Student: The target is a bacterial four helix bundle protein, with this sequence: MNDELKTNQHSALSTQSSAKPQVSAELKITDRSFSFSVRVVKLCQFLENKDRVSKTLANQLLRSGTSIGANIEEAQAGQSKADFIAKMSIARKEARETHYWLRLLKESEIVSEAQLSEVINEADEIIRILTAIVKTSQTRNSNAR

The starting minibinder is: SLIDLIEEHADSNEGDEWEGPEFDLLQGELALSFYKEADGDYSEKSIRKFLEKIADQLKPKARKKFEKNMDEIVELMKDVFED

Co-folded model of the target and the binder:
């Protein structure tokens, strides 16, 4: 078995990787979450054409996966710390839901682990960033209302 | 990059105290970077060592402001990793 066949099997879904491999490590959370949303959209387009179960799961994944970045942008546009905390908390909730759908697709073998490992890892990192932001914001908010 | 974000924050804030939503976002990026480097060691000593490495890469103005806020950054990061 030659390496070309193994490589082709390995990258069917994620073949459109960027030519610059370092970008995600240096991006702000707004840029990271937007790029993540684009990956979610492309995955959902693939799933929509696969079968009815995949299409149903794609609808859930699309809603939750694209809501992360939308709420992060809303948080930065807000005028109060309470609004910032609320929007970032929603983004974290959506990120956790998105991570669940991605793991479900992997464990149900609808999409291979090789194709999902990078997006699952990115979802985990987004959850960690948002958790840190929310905890920091809540601590600095001093008191409950 | 993380260094660029810290430099931007230092340039954007006239005062020495760092606070508000932009600081909270920066804390999120600091926390992720530390998590990835720490290899399971989330002690205060490890946090301070990480932050000192960051400070060493900053231009003098940003470094001075970063170091003035370091004790607060340490306490906030301890809270993040307490779970």

Every structure and outcome here comes from computation, with nothing measured at the bench.

What does F23V+E29R do to the binder?

Tutor: The modelled interface deteriorates sharply, so the starting design remains the template, the best design so far. In it, binder Phe23 rests against target Arg140, and binder Glu29 hydrogen-bonds to the backbone of target Ile29. The variant has no reliable placement on the target. Shrinking the ring or reversing the charge could each be responsible.

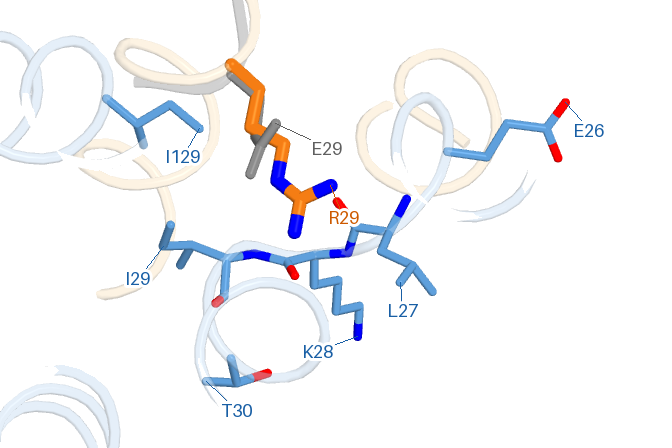
E29R, with the variant laid onto the earlier pose near target Lys28 and Ile29, shows the old side chain in gray, the new in orange and target residues in blue. Here and below, any dashes link polar atoms that lie close in one sampled model; some don't hold up in repeat predictions, and the text doesn't count them.

Student: What about V80I, in the binder's fourth helix?

Tutor: It is predicted to be tolerated, with no real gain, so the template keeps valine. Both side chains lie against target Ala132, suggesting room for an extra carbon, though a backbone hydrogen bond to target Lys135 drops out.

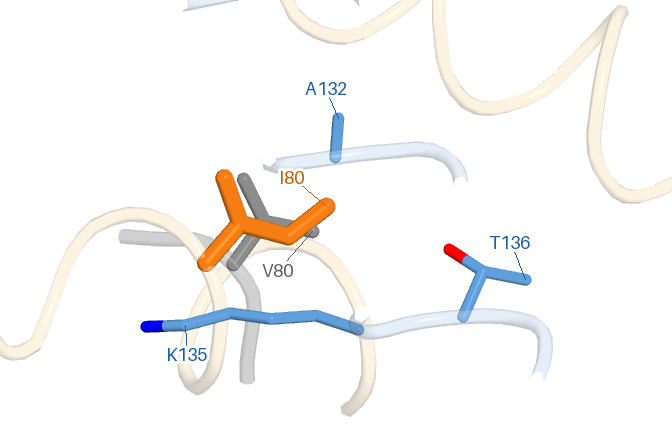
V80I is shown beside target Ala132, Lys135 and Thr136.

Student: And S1Y, at the binder's N-terminus?

Tutor: That is predicted to be damaging, and serine stays. Binder Ser1 touches target Glu26, whereas the tyrosine variant finds no convincing pose. A bulky ring may be hard to accommodate at this end of the chain.

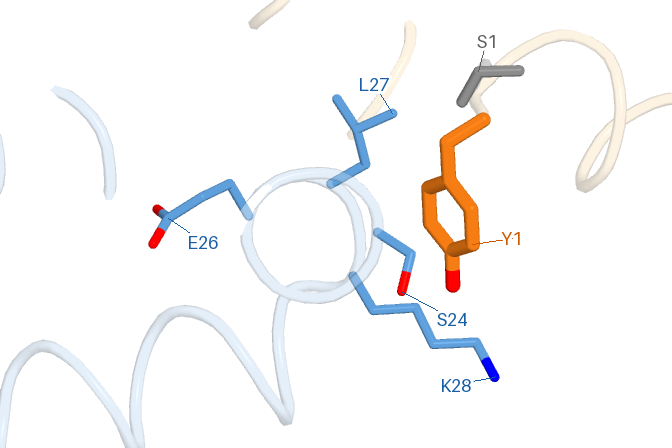
S1Y is shown near target Glu26, Leu27 and Lys28.

Student: How does P21G+L32I fare?

Tutor: The modelled interface deteriorates, and the template stands. In the binder's second helix, Pro21 sits against target Phe84, and Leu32 against target Glu125 and Ile129. Glycine removes a nonpolar ring and loosens the backbone, while isoleucine branches closer to the helix. Either might explain why the variant's position is uncertain.

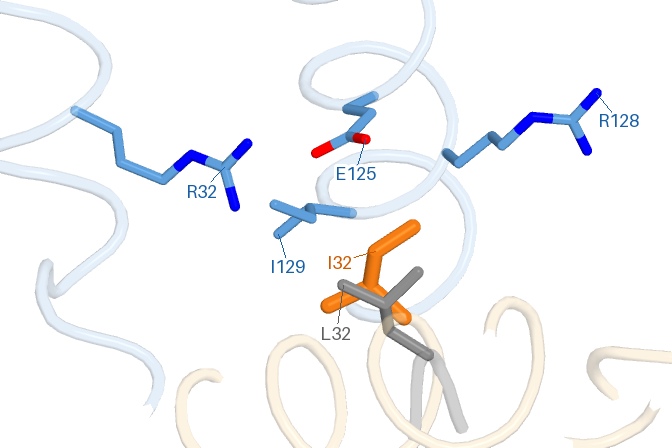
L32I is shown among target Glu125, Arg128 and Ile129.

Student: What happens with L76S+D79S?

Tutor: The pair is predicted to be damaging and is discarded. In the fourth helix, binder Leu76 nestles against target Thr136, Thr139 and Arg140, while binder Asp79 only grazes target Lys135 and Thr139. No dependable pose emerges. Losing leucine's nonpolar surface is a plausible cause, but the serines are not tested separately.

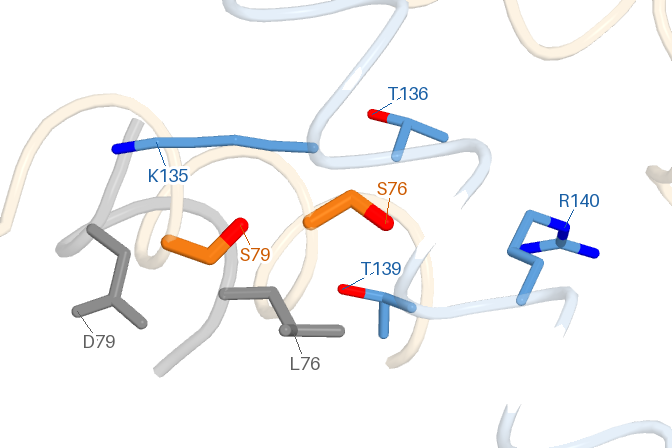
L76S+D79S is shown facing target Lys135, Thr136, Thr139 and Arg140.

Student: What does L25I do in the second helix?

Tutor: The modelled interface improves, and this variant becomes the template. Binder Leu25 lies against target Gln76, Phe84 and Ile133; isoleucine keeps those neighbours and also reaches target Met88. The two side chains are equal in size and similarly hydrophobic, so the gain probably comes from a shape that fits this largely nonpolar patch better.

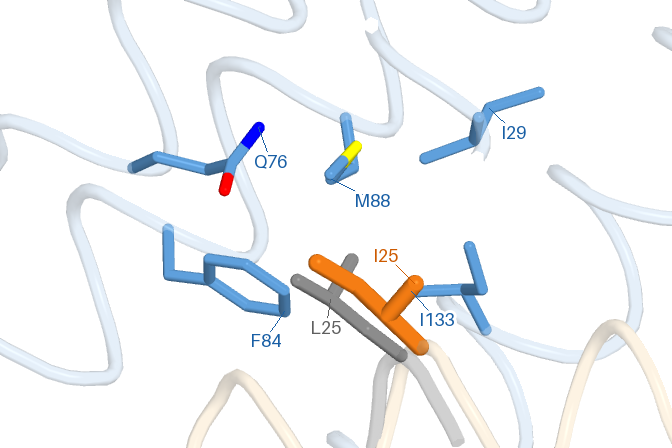
L25I is shown among target Gln76, Phe84, Met88 and Ile133.

Student: And D24S+L76Y?

Tutor: It is predicted to be severely damaging, so neither mutation is kept. Binder Asp24 forms a salt bridge with target Lys81, hydrogen-bonds to target Ser137 and touches target Phe84 and Thr136. Serine gives up the charge, while tyrosine may crowd the spot where binder Leu76 meets target Thr136 and Arg140. The variant cannot be placed with confidence.

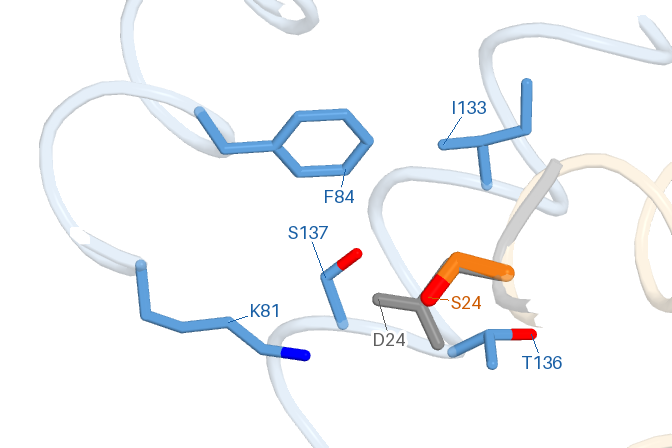
D24S is shown with the variant laid onto the earlier pose, near target Lys81, Thr136 and Ser137.

Student: How about Q27W?

Tutor: The modelled interface deteriorates greatly, and the template is unchanged. Binder Gln27, in the second helix, leans on target Thr136. With tryptophan there is no trustworthy pose, perhaps because its rigid double ring is too large for the space between the helices.

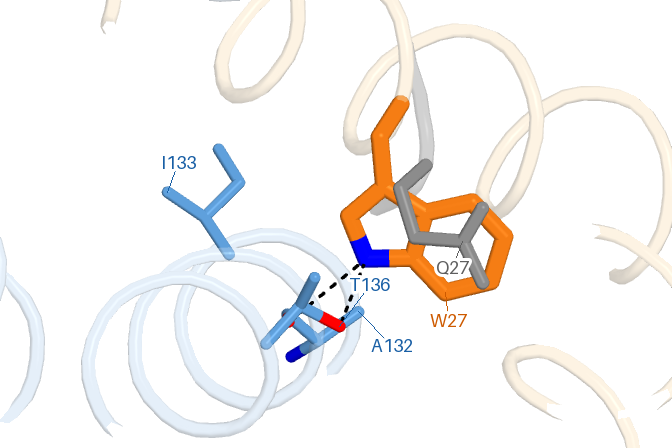
Q27W is shown near target Ala132, Ile133 and Thr136.

Student: What does I25W give?

Tutor: This is predicted to be highly damaging, so isoleucine stays. Binder Ile25 fits among target Gln76, Phe84, Met88 and Ile133, but the tryptophan variant has no clear docking position. Being hydrophobic seems insufficient here: the patch probably limits size as well.

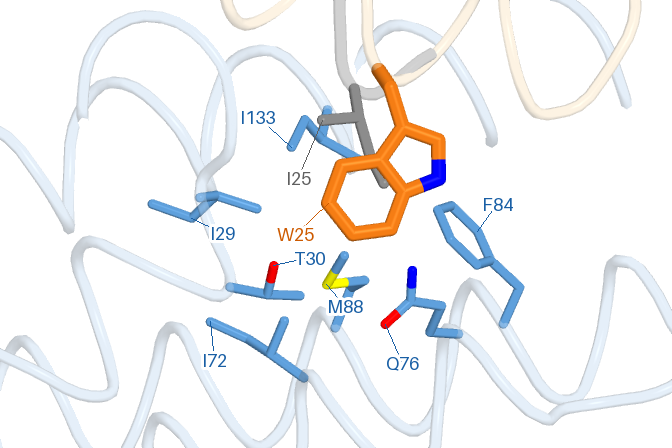
I25W is shown among target Gln76, Phe84, Met88 and Ile133.

Student: What about D24N+L76I?

Tutor: The modelled interface deteriorates drastically, and both are rejected. Asparagine resembles binder Asp24 in shape but cannot form its salt bridge to target Lys81. Isoleucine reshapes the side chain that meets target Thr136 and Arg140. The pose is again unreliable, which suggests that the charge, leucine's shape or both matter.

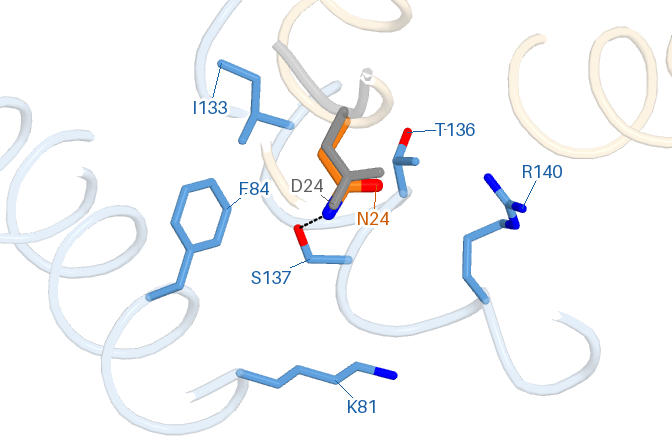
D24N is shown near target Lys81, Ser137 and Arg140.

Student: And E75D, in the fourth helix?

Tutor: It is predicted to be tolerated, making little difference, and is not adopted. Neither glutamate nor aspartate at binder position 75 has a lasting contact with the target, and the charge is preserved.

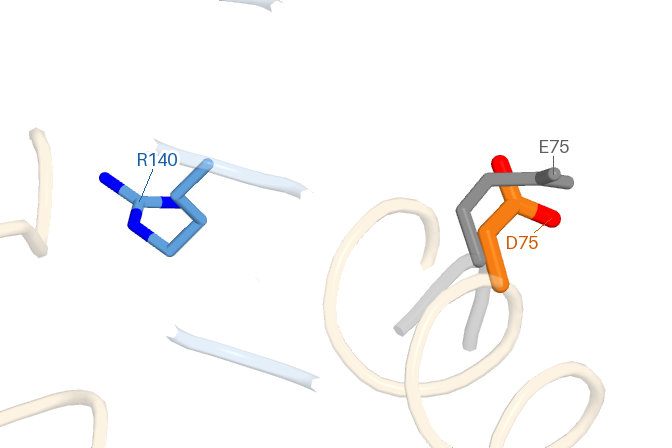
E75D is shown with target Arg140.

Student: What comes of S12E+Q27V?

Tutor: The pair is predicted to be strongly advantageous and becomes the template. Binder position 12, in the first helix, makes no persistent target contact before or after. Binder Val27 rests on target Thr136 as glutamine did, and its compact, nonpolar shape may suit threonine's methyl group. Elsewhere, binder Lys36 gains packing against target Glu125, and binder Asp24 loses touch with target Phe84. These shifts hardly explain so large a gain, and neither mutation can be credited alone.

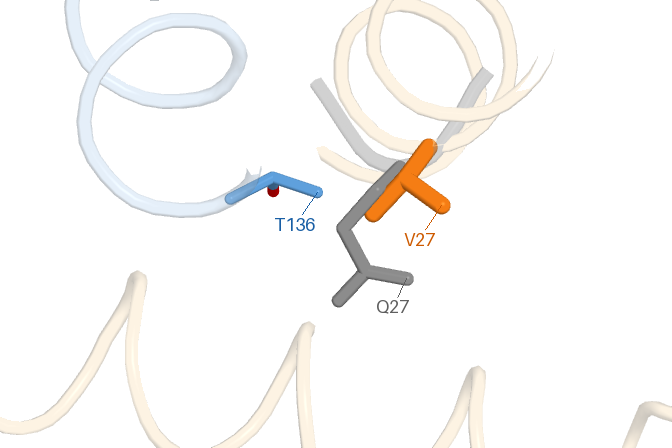
Q27V is shown beside target Thr136.

Student: How does S1I fare?

Tutor: The modelled interface deteriorates, so serine remains. Binder Ser1 has no stable target contact in this template, whereas isoleucine there makes a backbone hydrogen bond to target Glu26. The contacts do not explain the loss, although, as with tyrosine, a larger and more hydrophobic terminus may be unfavorable.

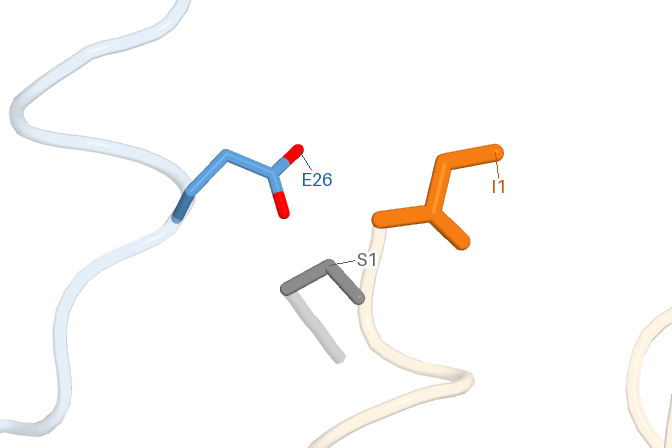
S1I is shown with the old binder laid onto the new pose, near target Glu26.

Student: What about E17K+D79N?

Tutor: Together they are predicted to be advantageous, and both enter the template. Binder position 17, in a loop, reverses its charge without settling against the target in either form. Binder Asp79 only brushes target Lys135 and Thr139, while Asn79 makes a backbone hydrogen bond with that lysine. The bond may help, but so might the change in overall charge.

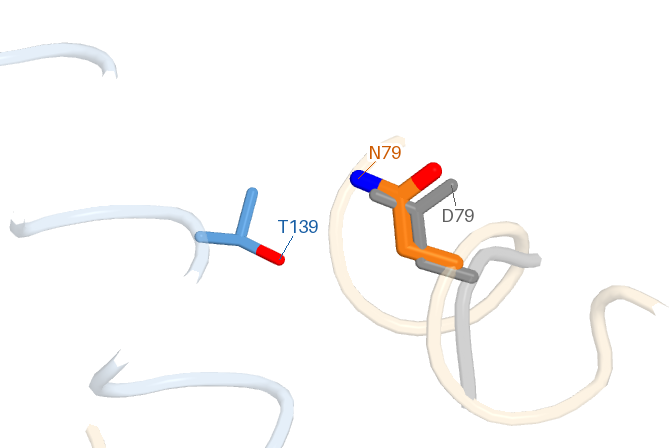
D79N is shown near target Thr139.

Student: And L5Y+I25Q?

Tutor: The modelled interface deteriorates steeply, and the template holds. In the binder's first helix, Tyr5 lies against target Lys28 just as leucine does. Binder Gln25 still meets target Phe84, Met88 and Ile133, and now hydrogen-bonds to target Gln76. Placing a polar amide among hydrophobic neighbours may cost more than that bond returns, though tyrosine could share the blame.

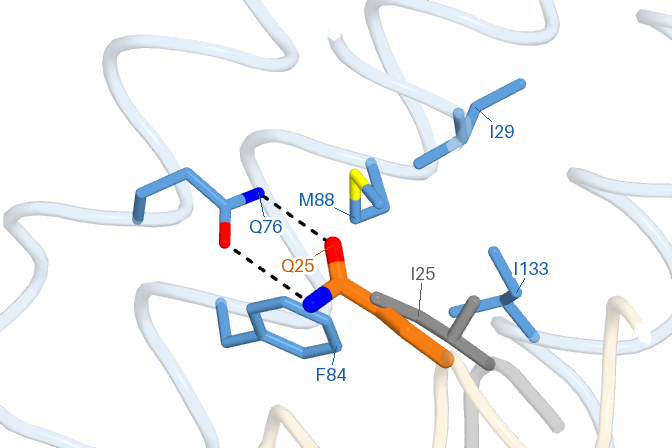
I25Q is shown among target Gln76, Phe84, Met88 and Ile133.

Student: What does E29T+V80I do?

Tutor: It is predicted to be tolerated, without advantage, so the template stays. Binder Thr29 loses glutamate's hydrogen bond to the backbone of target Ile29 and only skims target Leu27 and Ile129. Binder Ile80 still meets target Ala132 but lacks the backbone bond to target Lys135. Neither bond appears essential.

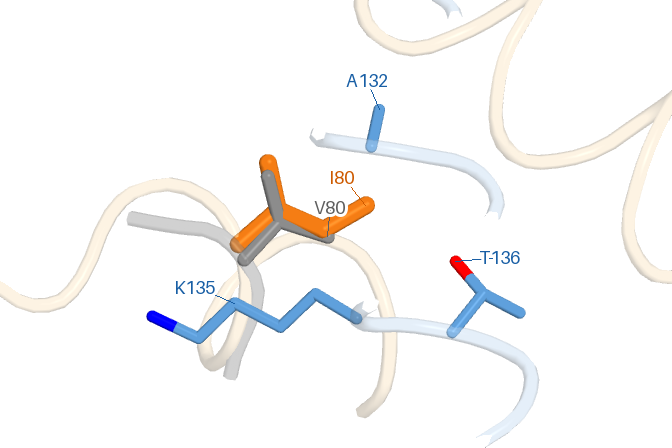
V80I is shown near target Ala132, Lys135 and Thr136.

Student: And V80I alone on this template?

Tutor: The modelled interface is essentially unchanged, and valine is retained. This time binder Ile80 keeps both the packing against target Ala132 and the backbone bond to target Lys135. The added carbon seems to contribute little.

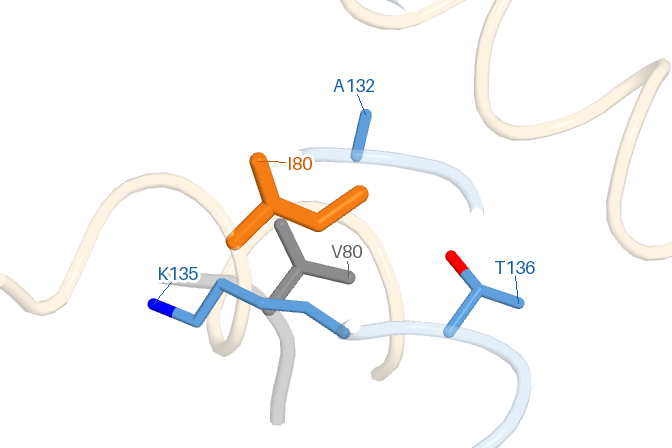
V80I is shown facing target Ala132, Lys135 and Thr136.

Student: What about E19N, in the loop before the second helix?

Tutor: The mutation is predicted to be tolerated, but brings no benefit and is left out. Binder Glu19 only fleetingly meets target Arg140 in this template, while asparagine hydrogen-bonds to it. The new bond may simply offset the lost attraction between opposite charges.

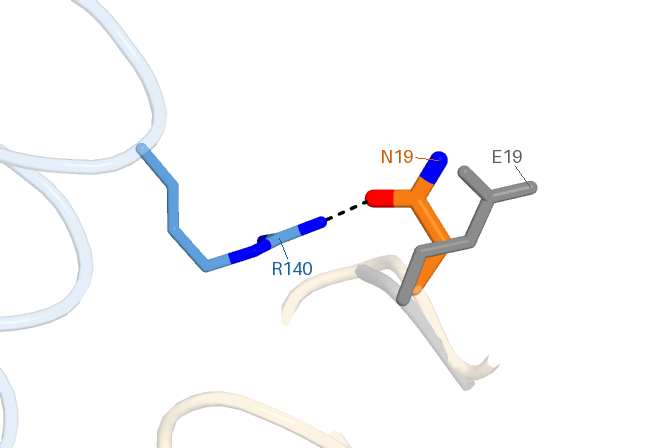
E19N is shown beside target Arg140.

Student: How does E52K+V80I turn out?

Tutor: The modelled interface neither improves nor deteriorates appreciably, so the template stands. Binder position 52, in the third helix, has no regular target contact with either charge. Binder Ile80 reproduces valine's contacts with target Ala132 and Lys135.

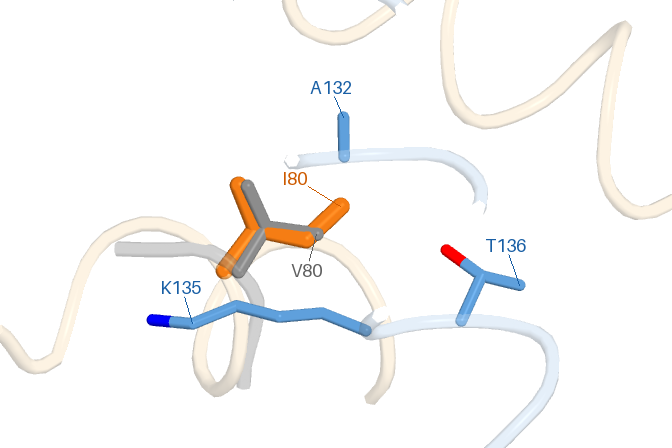
V80I is shown with target Ala132, Lys135 and Thr136.

Student: Which design is best overall?

Tutor: The one carrying S12E+E17K+L25I+Q27V+D79N. It has a confidently modelled interface and is predicted to be far better than the start. Its sequence is: SLIDLIEEHADENEGDKWEGPEFDILVGELALSFYKEADGDYSEKSIRKFLEKIADQLKPKARKKFEKNMDEIVELMKNVFED

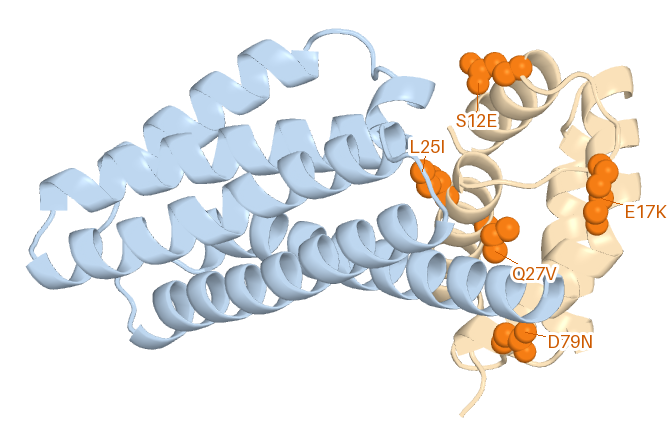
The final complex shows the target in pale blue, the binder in pale orange and side chains that differ from the start as orange spheres.

Student: What does this target want from a binder?

Tutor: The predictions favor an interface carried by the binder's second and fourth helices. The clearest preference is for a medium-sized aliphatic side chain at binder position 25, with isoleucine the best tried, against target Phe84, Met88 and Ile133. Beside it, the favored design has Asp24 pairing with target Lys81 and Arg140 and bonding to target Ser137, and compact Val27 on target Thr136.

Binder Pro21, Phe23, Leu32 and Leu76 supply nonpolar packing, and Asn79 makes a backbone bond to target Lys135. Evidence for these, as for Asp24 and Val27, comes from paired mutations. Binder Glu8 and Lys36 complement the charges of target Lys28 and Glu125, and binder Tyr35 bonds to target Arg128, though none of them is varied. Binder position 80 accepts valine or isoleucine, and there is some latitude at 19, 52 and 75.

The predictions argue against tryptophan at binder position 25 or 27 and bulky hydrophobic residues at position 1. Less directly, they discourage a polar residue at 25, removing the charge at 24 and replacing Leu76. They favor a close nonpolar fit with matching charges around it, and an extra hydrogen bond is no guarantee of improvement.